# Side-chain swaps in a nanobody against a Sulfolobaceae CobQ/CobB/MinD/ParA protein

The target is a CobQ/CobB/MinD/ParA nucleotide binding domain-containing protein from Sulfolobaceae.

Target sequence: MSFYSNTIKFIQLLYLKKIISIGKFYILKITDSNMIYILGVKGGIGKTTFSIYFAKHLSSLGKKVLYIDCDYLSFGSLILGHKNIGLVREIENRLPPLSRSLEYISSFYVLKLFTDPLDSSKIYRLEEKIYNAFEKIKDLDIEYIILDSTVGLMPDDIIIKSLEKLSILEKGVYLTDIGSLNATIRYAKMWSNLQYKALVVNMVPPIPEELSEAISIVKNVYPYNMFNTIAIVPFDEELYNYNPSREIQNKRLNLILLSMLNNSDNIIIN

Starting nanobody, numbered sequentially: EVQLVESGGGLVQAGGSLRLSCVASGITLKNNVNAWYRQPPGNERDWVATISPHYTLYADSVKGRFTVSRDNAKNTLYLQMNSLEPEDTATYYCWDDQKDIWGQGTLVTVSS

Nothing here has been tested at the bench, so all structures and changes in binding are computed predictions.

## L57A

The first candidate makes the swap L57A in CDR2, and predicted affinity decreases sharply. The original leucine rests against the target's L98, K136 and L140, whereas the alanine version has no reliably modelled complex. A lone methyl group is probably too small to fill this largely greasy patch. The starting design remains the current lead.

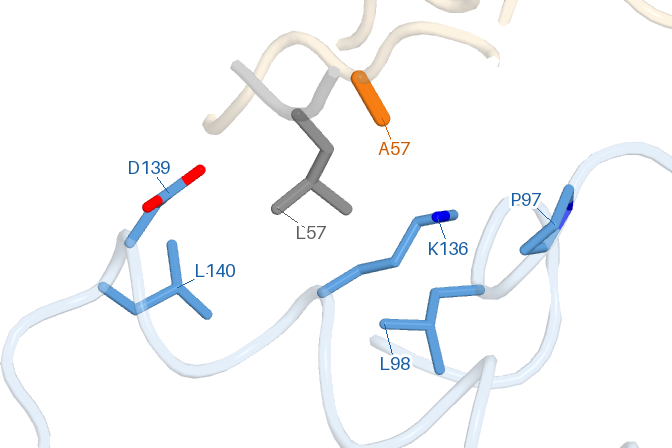
L57A beside target L98, K136 and L140, with the old side chain in gray, the new one in orange and target residues in blue. These views use one predicted model apiece and draw its polar contacts as dashes; only those that persist from model to model count as bonds in the text.

## T50A/D97S

Pairing T50A in CDR2 with D97S in CDR3 gives much lower predicted affinity. In the current lead, T50 grazes target P96 and P97, and D97 makes a backbone hydrogen bond to target R100. The candidate cannot be placed with confidence, and either swap could be responsible.

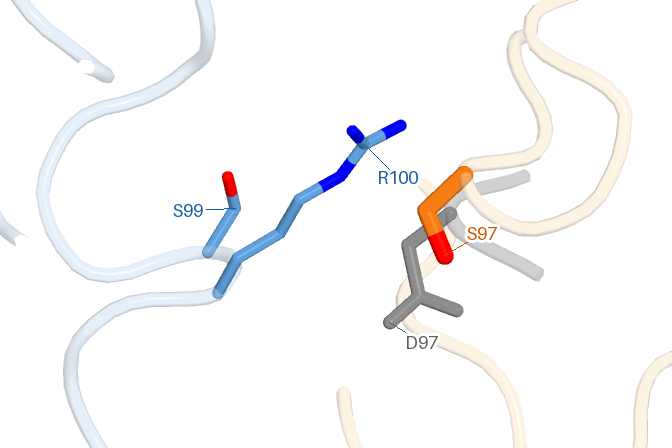
D97S near target S99 and R100.

## V33I/D97L

With V33I in CDR1 and D97L in CDR3, predicted affinity decreases. Isoleucine adds bulk where the binder's V33 meets target S99, and leucine removes a negative charge near target R100. Either might disturb the fit, but the new contacts are too uncertain to tell.

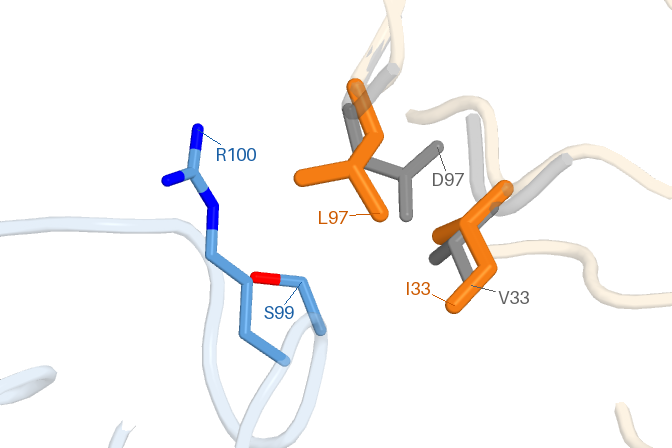
V33I and D97L with target S99 and R100.

## D100E

The CDR3 swap D100E leaves predicted affinity essentially unchanged. The aspartate only brushes target L95 and R100, while glutamate, one carbon longer, lies against R100 and forms a salt bridge with it. The cost of pulling both charges out of water may cancel the gain. The swap is not carried forward.

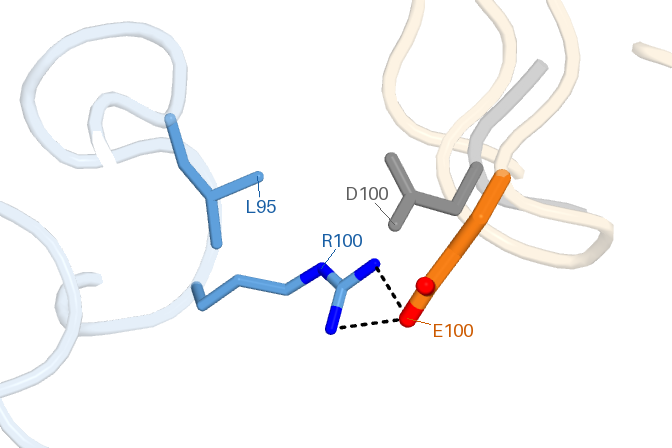
D100E beside target L95 and R100.

## A59E/W95T

Predicted affinity is far lower for A59E in CDR2 combined with W95T in CDR3. The binder's W95 covers target L95, P96 and S99, a surface that threonine is probably too small to span. A59 makes only glancing contact with target K136. Losing the large ring is the likelier cause, though the swaps are not separated and no dependable complex emerges.

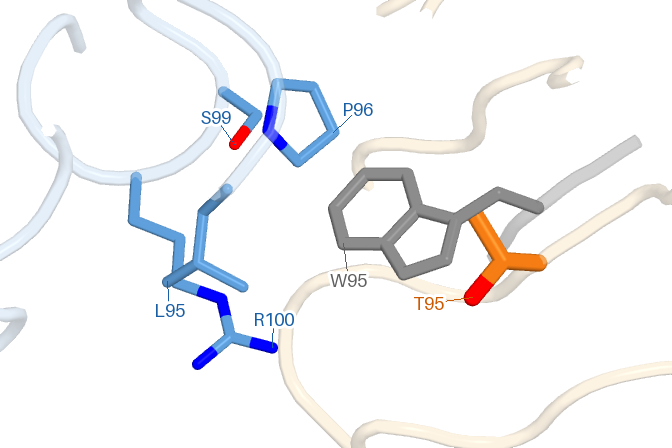
W95T among target L95, P96, S99 and R100.

## D100F

Putting phenylalanine into CDR3 with D100F decreases predicted affinity. The aspartate sits at the fringe of target L95 and R100, and with the ring in its place the binding arrangement becomes uncertain. Since glutamate is tolerated here, an acid may suit the neighboring arginine better than a bulky hydrophobe does.

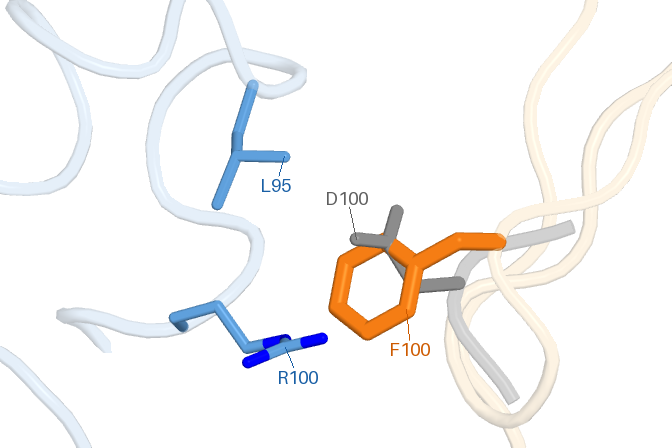
D100F beside target L95 and R100.

## T50K/D97E

This candidate joins T50K in CDR2 to D97E in CDR3, and its predicted affinity is much lower. Lysine brings a long, charged chain to a spot where threonine just reaches target P96 and P97, which offer no countercharge. Glutamate lengthens the residue whose backbone bonds to target R100. Crowding is plausible at either site, but there is no trustworthy structure to confirm it.

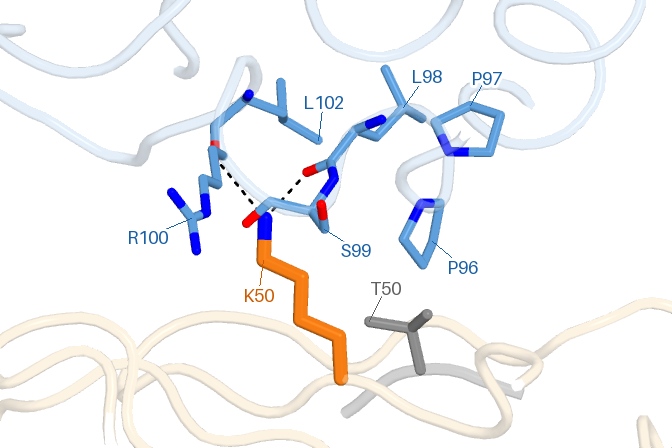
T50K alongside target residues P96 through R100 and L102.

## Y55F/D97G

Predicted affinity increases when Y55F in CDR2 is paired with D97G in CDR3. Phenylalanine gives up tyrosine's hydrogen bond to the backbone of target L98 but stays against L102 and L140. Glycine keeps the backbone hydrogen bond to target R100, which needs no side chain.

A fully nonpolar ring may suit these leucines better, and glycine may let CDR3 settle more comfortably. Neither swap can take the credit alone, and both enter the current lead.

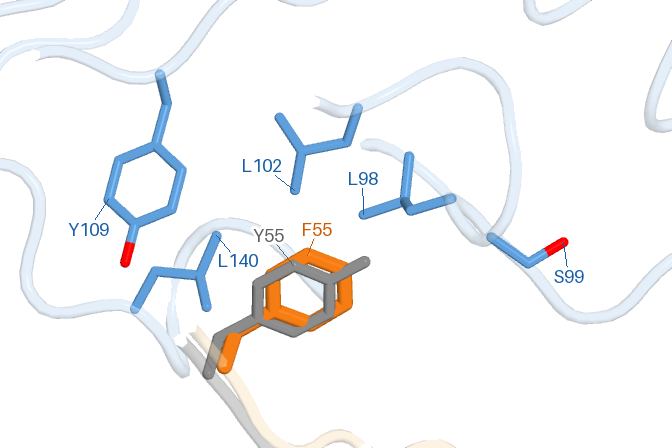
Y55F surrounded by target L98, L102, Y109 and L140.

## H54Y/G97E

Adding H54Y in CDR2 and G97E in CDR3 decreases predicted affinity steeply. Tyrosine retains histidine's contact with target Y104 and the backbone hydrogen bond to Y109, but no longer packs against Y109. Glutamate keeps the backbone bond to target R100 and adds packing and a salt bridge there, plus a hydrogen bond to target N84.

The contacts do not readily explain so large a loss. A richer set of interactions can still belong to a less favored design.

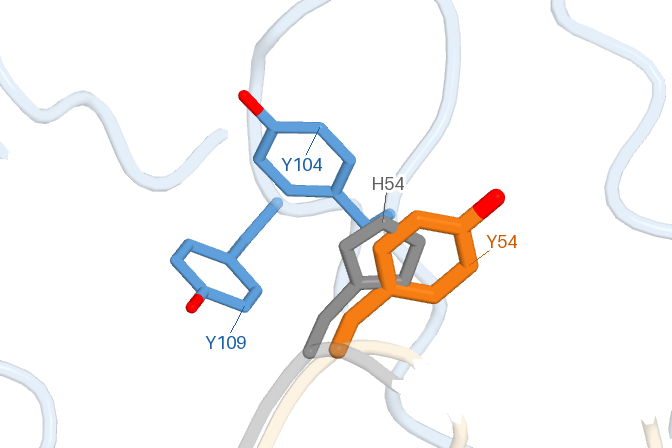
H54Y next to target Y104 and Y109.

## V33L/G97W

For V33L in CDR1 with G97W in CDR3, predicted affinity is far lower. Both swaps enlarge residues that meet one target loop, V33 at S99 and G97 at R100. No convincing complex is found, perhaps because the added bulk holds the nanobody away from that loop.

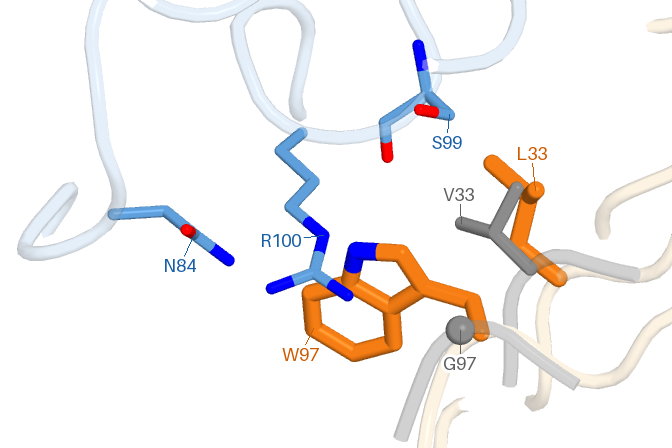
V33L and G97W with target N84, S99 and R100.

## L57V

Shortening a CDR2 side chain with L57V increases predicted affinity. Valine keeps leucine's contacts with target L98 and K136, and the gains appear nearby. The binder's T50 now hydrogen-bonds to the backbone of target P97 and leans on S99, while the binder's F55 reaches target L98.

Valine may let this face of the nanobody sit closer while still supplying nonpolar surface that alanine lacks. The swap joins the current lead.

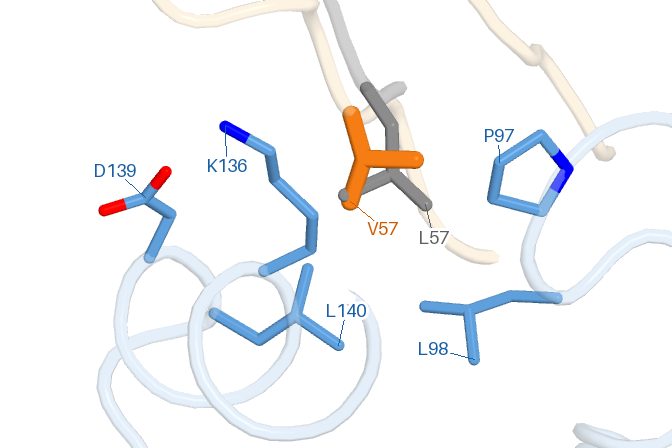
L57V beside target P97, L98, K136 and L140.

## K99A

The CDR3 swap K99A makes predicted affinity much lower. Neither lysine nor alanine holds a lasting contact with the target, so the interface offers no direct explanation. The current lead keeps its lysine.

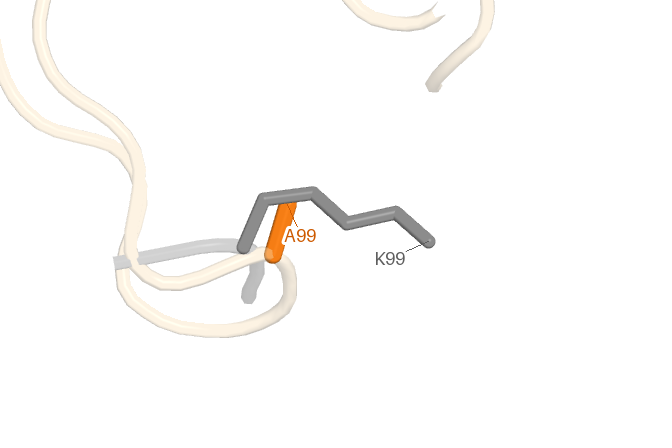
K99A, with no target residue near enough to draw.

## N32D/A59G

Predicted affinity is higher with N32D in CDR1 and A59G in CDR2. Binder position 32 has no persistent target contact before or after, and position 59 only skims target K136 in both forms. The contacts leave the gain unexplained, although a change in charge or backbone flexibility could contribute. Both swaps are carried forward.

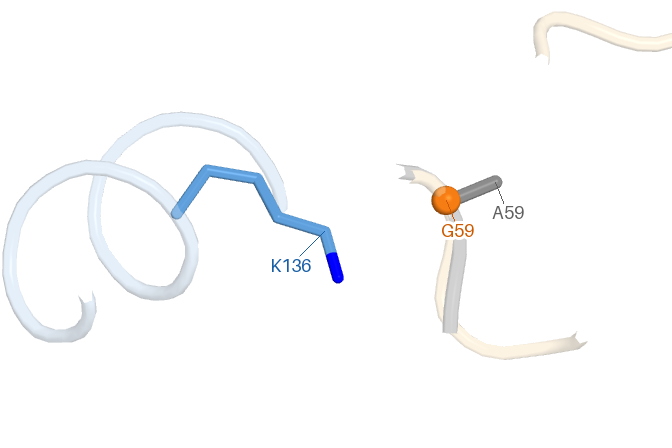
A59G near target K136.

## T56N/G59T

Two CDR2 swaps, T56N/G59T, bring a large decrease in predicted affinity. In the current lead, T56 lightly touches target L140 and G59 does the same at target K136. The candidate's placement is unreliable. Either swap might distort the stretch of backbone that positions the binder's F55, V57 and Y58.

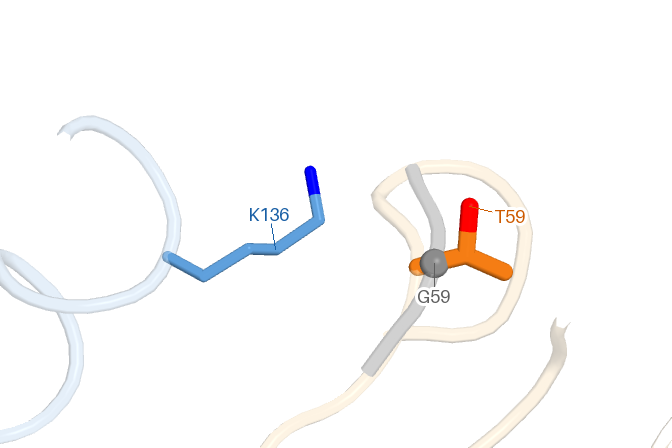
G59T near target K136.

## T28S/K99A

Combining T28S in CDR1 with K99A in CDR3 leaves predicted affinity about level. Neither position consistently touches the target, before or after. K99A is costly alone on an earlier lead, so T28S or the intervening N32D/A59G may offset it, or the predictions may simply vary. The current lead is retained.

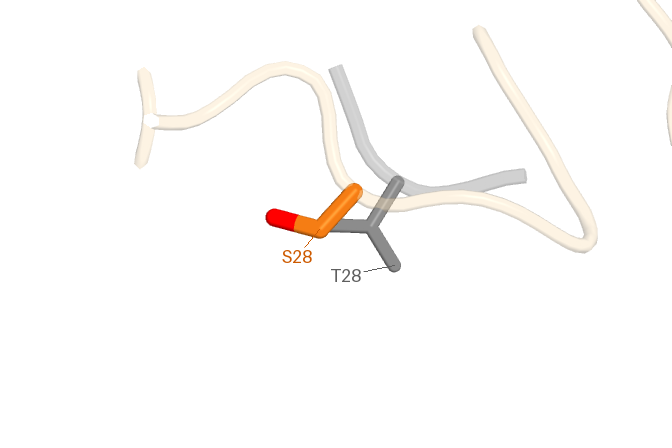
T28S, with no target residue near enough to draw.

## F55Y/V57Y

With two tyrosines in CDR2, F55Y/V57Y, predicted affinity decreases greatly. The current lead nestles F55 against target L98, L102, Y109 and L140, and V57 against L98, K136 and L140. The candidate has no well-defined binding arrangement. Tyrosine fits at position 55 in the starting design, so overfilling position 57 is the stronger suspect, though it is not tested alone.

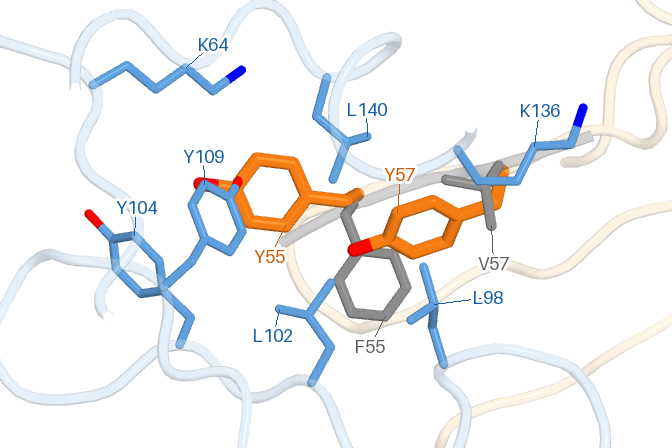
F55Y and V57Y laid onto the earlier design's pose, with target residues including L98, L102, Y109, K136 and L140.

## The best design

The best design is N32D/Y55F/L57V/A59G/D97G. Its predicted affinity is far higher than the starting nanobody's, and its interface is modelled with confidence.

Final sequence: EVQLVESGGGLVQAGGSLRLSCVASGITLKNDVNAWYRQPPGNERDWVATISPHFTVYGDSVKGRFTVSRDNAKNTLYLQMNSLEPEDTATYYCWDGQKDIWGQGTLVTVSS

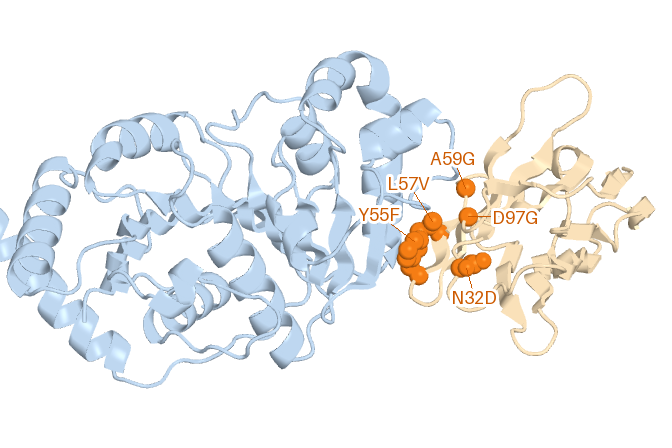
The whole final complex, with the target in pale blue, the binder in pale orange and side chains that differ from the start as orange spheres.

## What this target wants from a binder

The predictions favor closely fitted nonpolar side chains on the target's L98, L102 and L140 patch. That means phenylalanine at binder position 55 and valine at 57, which does better than either leucine or alanine. Beside them, the binder's H54 meets target Y104 and makes a backbone hydrogen bond to Y109.

Along the target loop from P96 to R100, the favored design mixes large rings with small residues. The binder's Y37, W47 and W95 join A35 around target P96. Compact V33 and T50 sit against target S99, with T50 also bonding to the backbone of P97, and G97 holds target R100 through its backbone. On the target's helix, K136 takes a salt bridge from the binder's acidic D60 and a backbone hydrogen bond from Y58, while target D139 pairs with the binder's basic K63.

The predictions disfavor phenylalanine at binder position 100. They also disfavor candidates that enlarge 33 or 59, replace T50, H54 or W95, or put long or bulky residues at 97, although that evidence comes from paired swaps. Extra salt bridges to target R100 bring no predicted gain in the candidates tried, while every improvement includes a side chain made smaller with most of its contacts kept.